The target is a polyisoprenoid-binding protein from an Actinomycetes bacterium: MTVQTLASDDIHTTASFAIRHSGVSDYRASFNDVHATLVTGDAPQLSGAVDVASLQVKNENLYGHLMSPEFFDAENHPQITFTSTGIQRGADGAVALEGDLTLRGVTQPVRATGTWSEVEADITGAPRIGIDLEAAIDRTAFGMAWNAPLAGGETVLGDDVALLVHVEFAAPAAA

The starting design is a 64-residue minibinder: MNKLIEQIYWIFLEEPDPELRRRVEEFYEKFMEKYGGLPDEEQYKKFAEELDELLKQFKKEQNQ

The predicted pose of the binder on its target:
């Protein structure tokens, strides 16, 4: 019932993705700069933003390609954003989430599932909420269509991207 | 110069399996030494065929 607006504990908040490449393995990467806000209460709302430039990639040429208009187009679209449109909590911490994801300037609905965990008092004595989410998106729906054909009908990259998010919120001490 | 081949190679430089990464690195060096002078479209066609063969062999070894 009580409504609070909580900012994420950014040190313990991660966003990552995985994409199938060449039919044989998954490429995975994470963003270092992620921030989220949770409005609590009977109808909770989650929103978040990821700084695209914070993507962790070792190879500088691959990083540059990912920042280009063929992928994230980071100069024109420096953030990936999300706003929930519905959150349903179930038994044993289960959560289902619907919302709007904006990537590369294109907004698409997304569904995510995962867990909502609560701790009454963390190490500082504050209540803490952890939310783990997974979702899948079609990157081509966001205009991110770079690819190349291989022999035999395979392409270098899959279109489906797995998203993995962990976010934590600590409530402020009671006034 | 075939930009597409380079872009694909950059992806494999981040490949987490060290054996696949090593094989693609060796393949790329030999490929560019032998075929780096071909017209871009023909060069890519050969690259795609040979990379596909490498990937199929690697996948086969992982499964058995």
């Amino acid at each position: 019932m009580t409504v609070q607006t909580l900012a994420s504990d950014d040190i313990h908040t991660t966003a990552s993705f995985a994409i199938r490449h060449s039919g044989v393995s998954d490429y995975r990467a994470s963003f270092n700069d992620v921030h989220a806000t949770l409005v609590t209460g009977d109808a909770p709302q989650l929103s978040g933003a990821v700084d695209v430039a914070s993507l962790q990639v070792k190879n500088e040429n691959l990083y540059g390609h990912l920042m280009s208009p063929e992928f994230f187009d980071a100069e024109n679209h420096p953030q990936i954003t999300f706003t929930s449109t519905g959150i349903q909590r179930g038994a044993d911490g289960a959560v289902a989430l619907e919302g709007d994801l904006t990537l590369r300037g294109v907004t698409q609905p997304v569904r995510a599932t995962g867990t909502w965990s609560e701790v009454e008092a963390d190490i500082t004595g504050a209540p803490r909420i952890g939310i783990d989410l997974e979702a899948a998106i079609d990157r081509t729906a966001f205009g991110m269509a770079w690819n190349a054909p291989l022999a035999g009908g395979e392409t270098v990259l899959g279109d489906d991207v797995a998203l993995l998010v962990h976010v934590e919120f600590a409530a402020p001490a009671a006034a | 110069m075939n930009k597409l081949i380079e872009q694909i190679y950059w992806i494999f430089l981040e490949e987490p399996d060290p054996e696949l990464r090593r094989r693609v690195e060796e393949f790329y060096e030999k490929f560019m030494e032998k075929y780096g002078g071909l017209p871009d479209e023909e060069q890519y066609k050969k690259f795609a065929e040979e990379l596909d063969e490498l990937l199929k062999q690697f996948k086969k070894e992982q499964n058995q």

The site combines a stretch of strand and loop at target H21 to R28, a loop and helix around target K58 to H65, and a largely nonpolar segment from target W146 to L157. The binder's first helix reaches all three through L4, Q7, I8, W10, I11, F12 and E14, and E15 in the following loop adds hydrogen bonds. Its third helix lies against target P149, L150, A151, S22 and V24.

All structures and effects here are computed rather than measured, with each effect resting on how a structure prediction model rates the interface. Each trial modifies the baseline, the best design so far. Residues belong to the binder unless marked as the target's.

The first trial pairs L13A in helix 1 with A48S in helix 3. L13 grazes target N59, while A48 rests against target L150. The pair is predicted to destabilize the complex strongly, and the binder can no longer be placed reliably. A serine hydroxyl may sit poorly against leucine, but either substitution could be responsible.

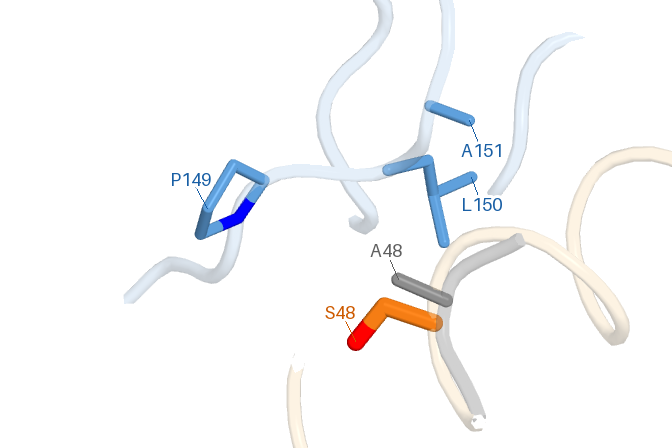
A48S is overlaid on the earlier pose near target P149, L150 and A151, with the old side chain gray, the new one orange and target residues blue. Throughout, dashed lines are the polar contacts of just the one model drawn; the description keeps to bonds found in a majority of the models.

Next come Q7V and D52G. Q7, in helix 1, lies against target H65 and hydrogen-bonds to target W146; D52, in helix 3, contacts target A151. A large destabilization is predicted. V7 touches both of glutamine's partners but cannot form its hydrogen bond, a plausible cost. G52 gives up its contact, while the backbones of A48 and target A151 gain a hydrogen bond.

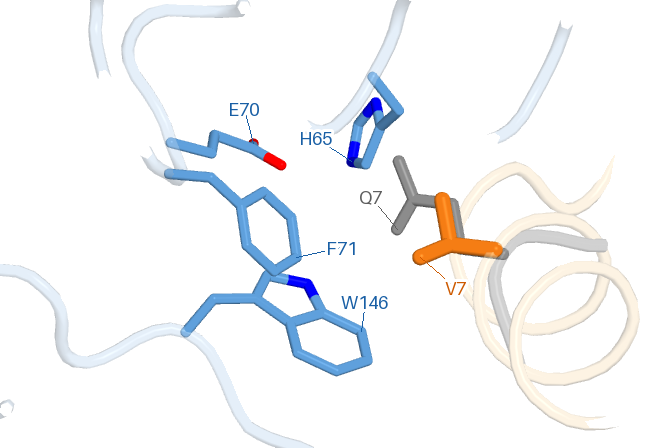
Q7V is shown with target H65, E70, F71 and W146.

P16H changes a proline in the loop after helix 1 that only brushes target D26. It is predicted to destabilize the complex. Histidine just reaches target R28, and Q7 gains a hydrogen bond to target H65, so the contacts do not explain the loss.

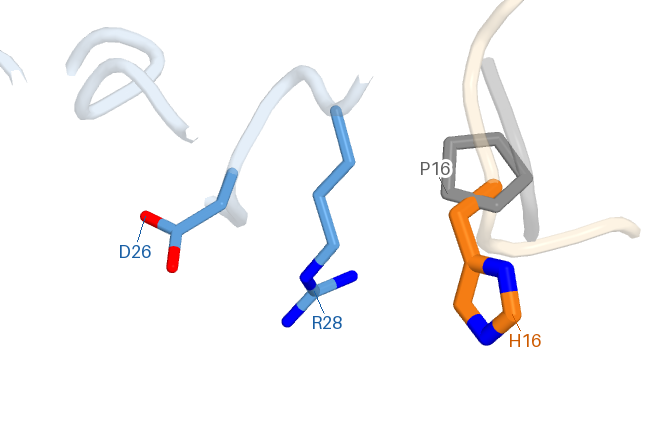
P16H appears beside target D26 and R28.

The fourth trial shortens two side chains with E15D and L55V. E15 hydrogen-bonds to target H21 and S25, and L55, in helix 3, sits against target S22 and V24. Together they are predicted to destabilize the complex greatly. No dependable pose emerges; either shorter residue might fall short of its partners.

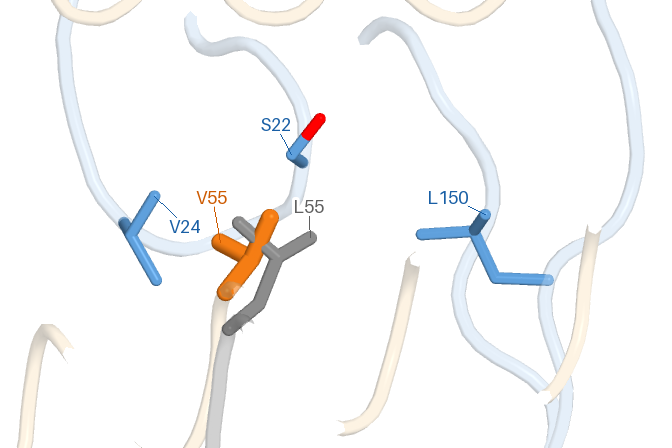
L55V is overlaid on the earlier pose near target S22, V24 and L150.

L55F alone puts an aromatic ring where leucine meets target S22 and V24. The prediction is a strongly destabilized complex with no trustworthy arrangement. The rigid ring may be too bulky for this spot.

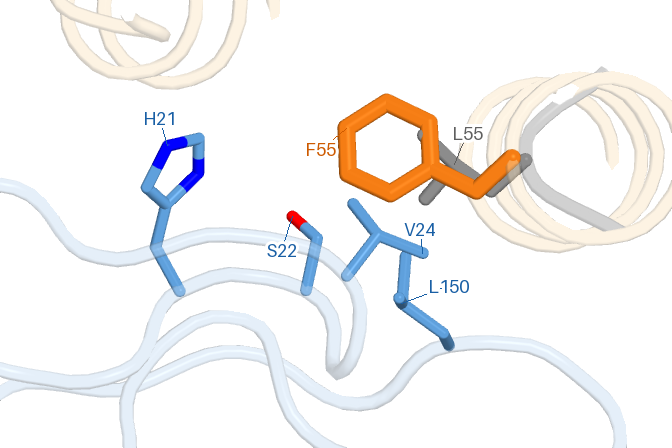
L55F is overlaid on the earlier pose near target H21, S22, V24 and L150.

L51Q and L55Y replace two leucines of helix 3, the first touching target L150 and the second target S22 and V24. This combination is predicted to destabilize the complex severely, leaving the binder's placement uncertain. Both substitutions bring polar groups to mostly nonpolar contacts, where shedding water is probably costly.

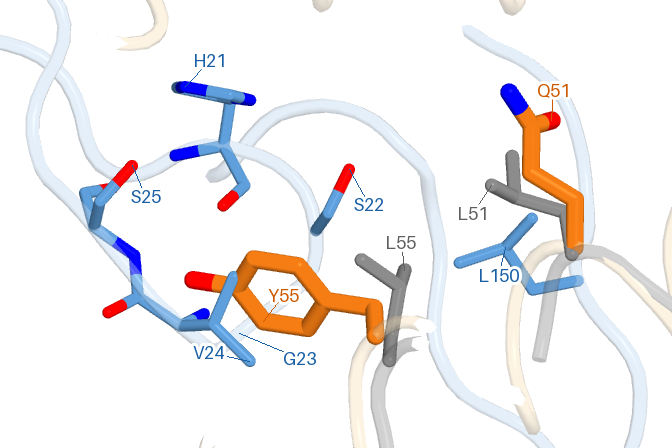
L55Y and L51Q are overlaid on the earlier pose near target H21 to S25 and L150.

L55A trims the side chain facing target S22 and V24 to a methyl group. It is predicted to destabilize the complex sharply, again without a reliable pose. Since both alanine and phenylalanine fare badly, the position seems to need leucine's size and shape as well as its hydrophobicity.

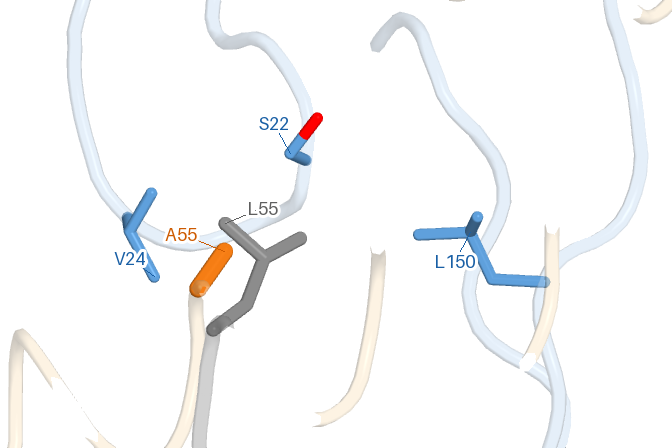
L55A is overlaid on the earlier pose near target S22, V24 and L150.

The eighth trial combines E14D and K59E. E14, at the end of helix 1, contacts target Y27, V57, K58, N59 and L62 and hydrogen-bonds to the backbone of target K58 and N59. K59, in helix 3, leans on target V24. The complex is predicted to be destabilized. D14 gains a hydrogen bond to target Y27 but loses the one to target K58, and E59 hardly reaches target V24. Either loss could matter.

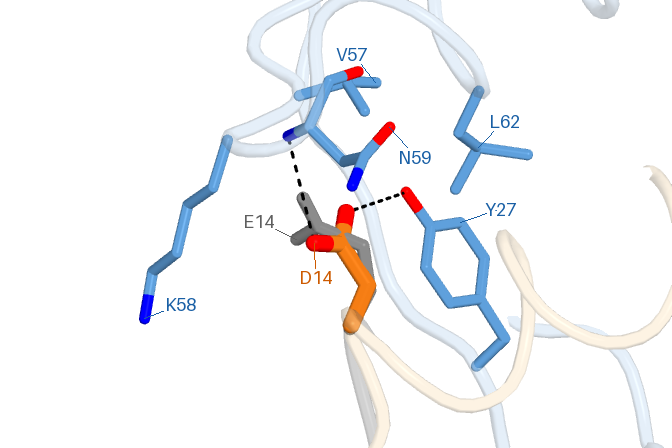
E14D is shown among target Y27, V57, K58, N59 and L62.

L51I and K59R are conservative substitutions at residues touching target L150 and V24, respectively. Predicted stability is essentially unchanged, and the baseline stays. I51 only skims target L150, while R59 maintains the contact with target V24, probably because arginine, like lysine, has a long aliphatic stem.

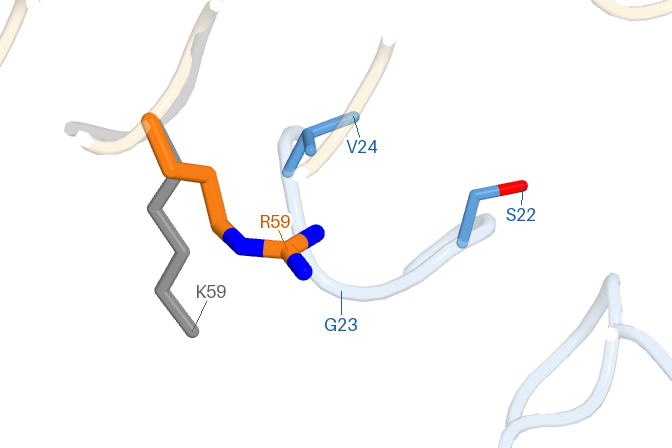
K59R appears beside target S22, G23 and V24.

P16Y and Y44W introduce larger rings. P16 lightly touches target D26, while Y44, in helix 3, rests on target P149 and hydrogen-bonds to its backbone. The pair is predicted to destabilize the complex heavily, and no pose is convincing. Loss of the Y44 hydroxyl is one possible cause, and an altered loop is another.

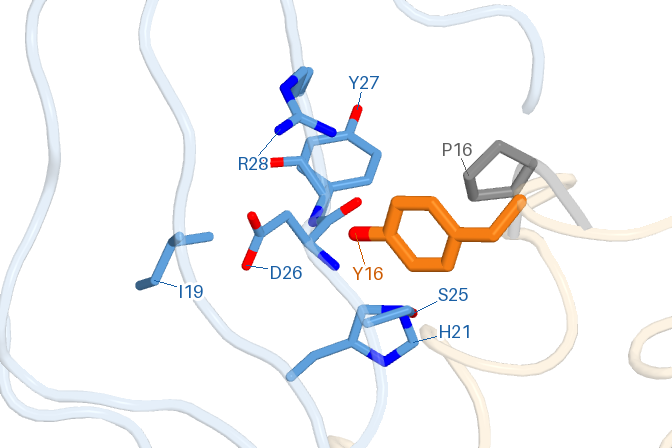
P16Y is overlaid on the earlier pose near target I19, H21 and S25 to R28.

Q7F and D52E revisit the glutamine that meets target H65 and W146 and the aspartate beside target A151. Strong destabilization of the complex is predicted. F7 reaches target L62, H65, F71, W146 and L157, and E52 hydrogen-bonds to the backbone of target A151. However, the binder shifts, and I8 and I11 both lose target W146. The ring may gain its contacts at its neighbors' expense.

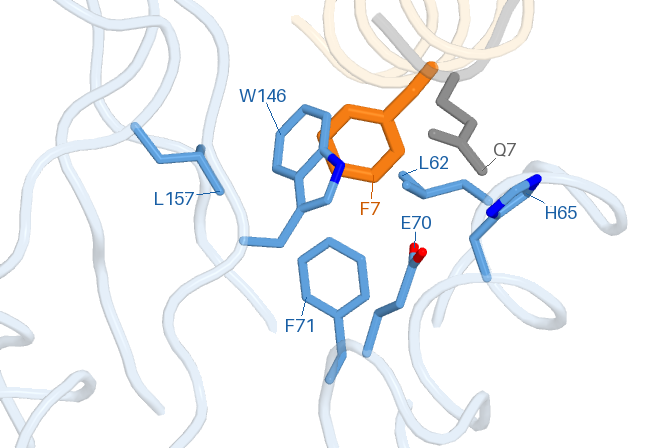
Q7F is shown among target L62, H65, E70, F71, W146 and L157.

The twelfth trial joins E14D to M32I. E14 lies between target Y27, L62 and the V57 to N59 loop; M32, in helix 2, has no lasting target contact. These substitutions are predicted to stabilize the complex, and both enter the baseline. D14 keeps the backbone hydrogen bonds to target K58 and N59 and adds a bond to target Y27, while K59 gains one to the backbone of target G23. I32 stays off the interface. The shorter carboxylate seems to fit well, which casts suspicion on K59E in the eighth trial, although a contribution from M32I cannot be excluded.

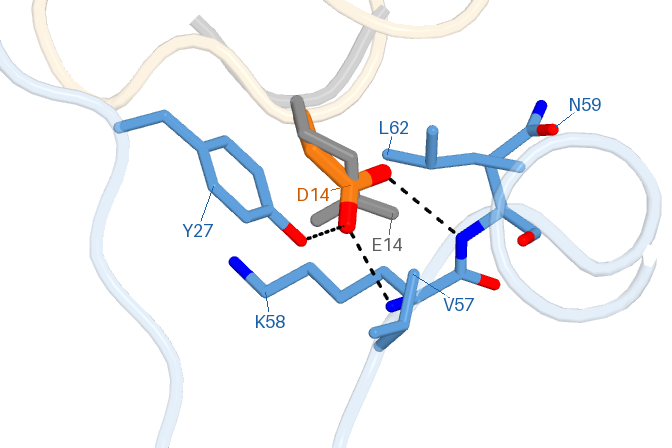
E14D is shown with target Y27, V57, K58, N59 and L62.

On this baseline, I11W enlarges a helix 1 residue touching target H21 and W146, and D52G removes the side chain at target A151. The pair is predicted to leave stability about where it was and is not kept. W11 additionally reaches target Y27, L62, L66, F71 and L157, and A48 forms its backbone bond with target A151. Yet L55 loses target V24 and K59 loses its bond to target G23, so gains and losses may cancel.

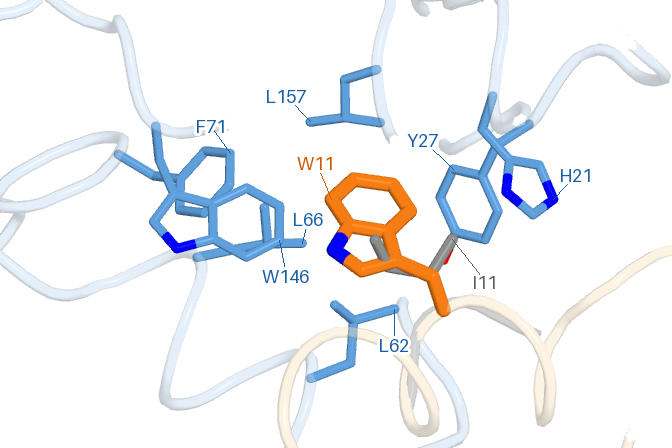
I11W is shown among target H21, Y27, L62, L66, F71, W146 and L157.

Q7Y replaces the glutamine that contacts target H65 and hydrogen-bonds to target W146. By itself, it is predicted to destabilize the complex greatly, and the binder finds no credible placement. Along with the valine and phenylalanine variants, this suggests that a slim, hydrogen-bonding side chain suits the position.

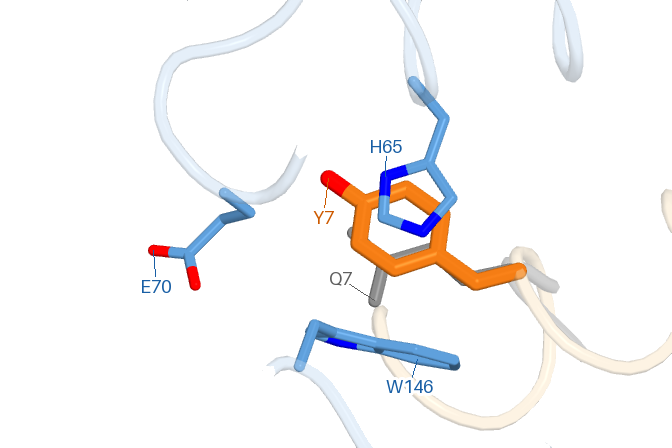
Q7Y is overlaid on the earlier pose near target H65, E70 and W146.

D52G is now tried alone, removing the aspartate that rests on target A151. It is predicted to stabilize the complex and joins the baseline. Glycine makes no persistent contact, but the backbone hydrogen bond between A48 and target A151 appears again, perhaps because the two chains can approach more closely. In hindsight, Q7V and I11W probably masked this benefit.

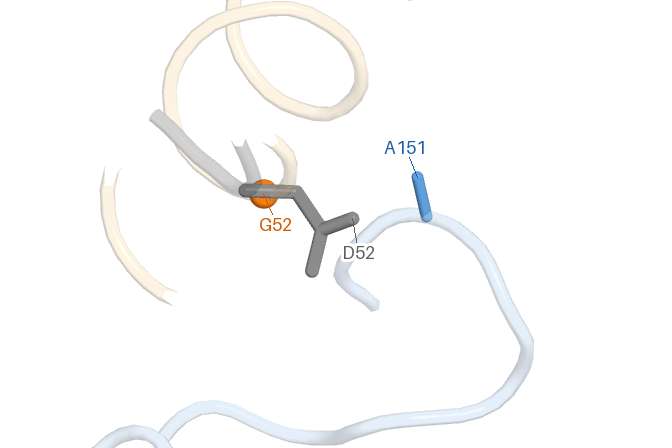
D52G appears beside target A151.

I8L and Y44L follow. I8, in helix 1, sits against target W146 and V156, and Y44 contacts target P149 and bonds to its backbone. The predicted effect is a large destabilization, with the pose left unresolved. Leucine cannot supply tyrosine's hydrogen bond and branches differently from isoleucine, so both changes may contribute.

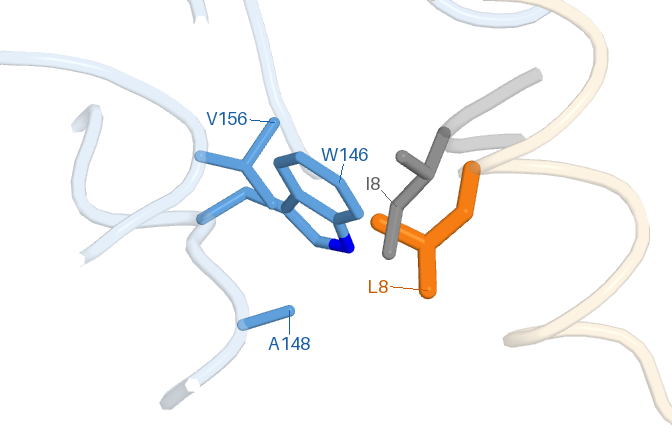
I8L is overlaid on the earlier pose near target W146, A148 and V156.

I8T puts a smaller, polar residue at the same contact with target W146 and V156. This is predicted to destabilize the complex. T8 retains only target V156, and although Q7, I11 and F12 pick up contacts, these apparently do not replace isoleucine's nonpolar fit against the tryptophan.

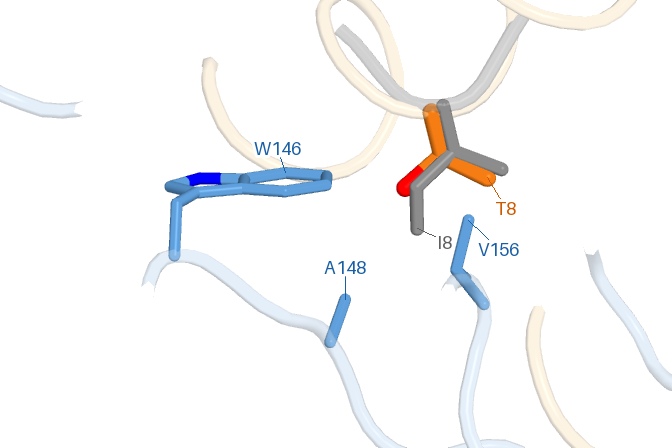
I8T is shown with target W146, A148 and V156.

E15D and P16R alter adjacent loop residues, of which E15 hydrogen-bonds to target H21 and S25 and P16 grazes target D26. The pair is predicted to stabilize the complex and is carried forward. D15 preserves both hydrogen bonds, R16 lies against target R28, and F12 regains target S22, though the backbone bond between A48 and target A151 disappears. Arginines can stack despite their like charges, which may help here, but neither substitution is tested alone. The tolerance of D15 points to L55V as the likelier problem in the fourth trial.

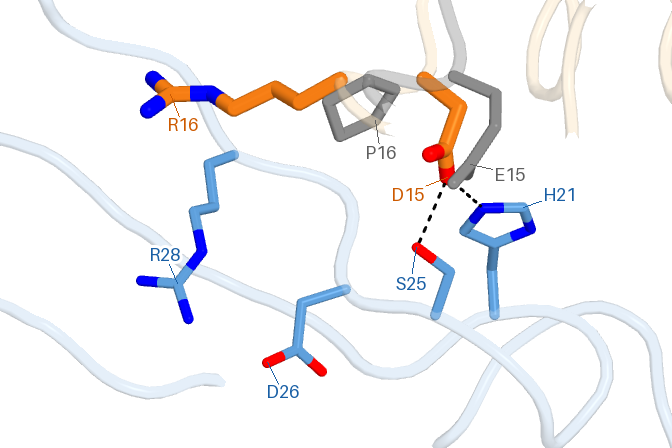
E15D and P16R are shown with target H21, S25, D26 and R28.

E49R and L55K place positive charges on helix 3, where E49 brushes target A151 and L55 contacts target V24. They are predicted to destabilize the complex strongly. R49 remains peripheral, K55 touches target V24 and L150, and F12 loses target S22. A charge between nonpolar side chains is a likely penalty, though E49R may share the blame.

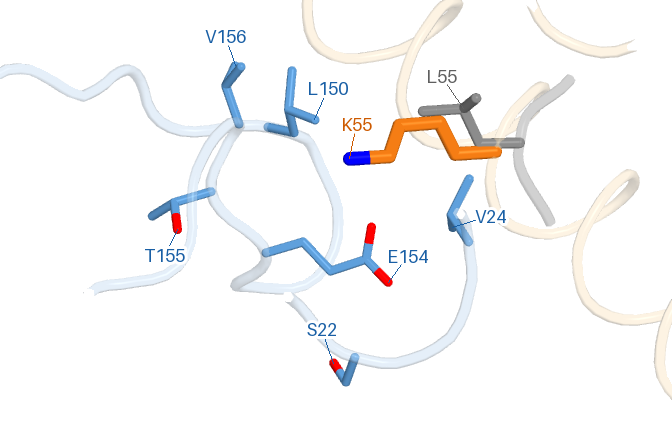
L55K is shown with target S22, V24, L150 and E154 to V156.

The best design carries E14D, E15D, P16R, M32I and D52G, and is predicted to form a far more stable complex than the starting design, with a confidently modelled interface.

Its sequence is: MNKLIEQIYWIFLDDRDPELRRRVEEFYEKFIEKYGGLPDEEQYKKFAEELGELLKQFKKEQNQ

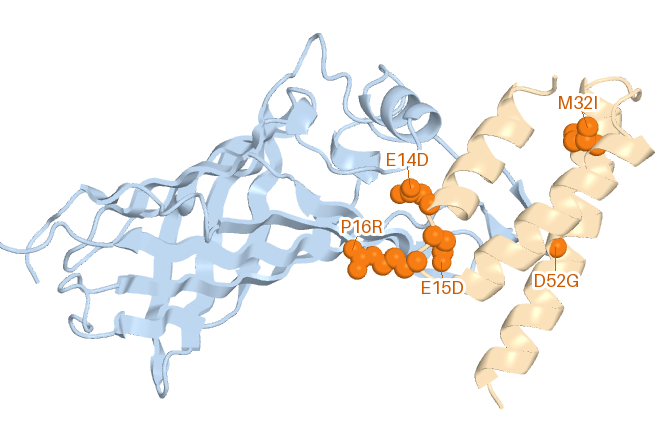
The whole final complex shows the target in pale blue and the binder in pale orange, with side chains that differ from the start as orange spheres.

For this target, the predictions favor a first helix with a closely fitted nonpolar face: L4 and I8 at target W146, I11 and F12 at target H21, and W10 against target N61, L62 and H65. Of these, L4, W10 and F12 are supported by their contacts only, as none is varied. Position 7 does best as glutamine, hydrogen-bonded to target W146. At the end of the helix, the favored design uses short carboxylates, D14 for target Y27 and the backbone of target K58 and N59, and D15 for target H21 and S25, followed by R16 against target R28. Each of these three is adopted as part of a pair, so its individual worth is uncertain.

On helix 3, the predictions favor tyrosine at 44 for the backbone of target P149, alanine at 48 against target L150, and glycine at 52, the only substitution with a predicted benefit in isolation. Target V24 is best met by leucine at 55 and a long, positively charged residue at 59. The predictions argue against changing the size or polarity of L55, placing valine or an aromatic ring at 7, or making position 8 polar, and more tentatively against giving up the Y44 hydroxyl. They also discourage adding bulk merely to touch more of the target, since the larger rings modelled at 7 and 11 come with lost contacts elsewhere in the interface.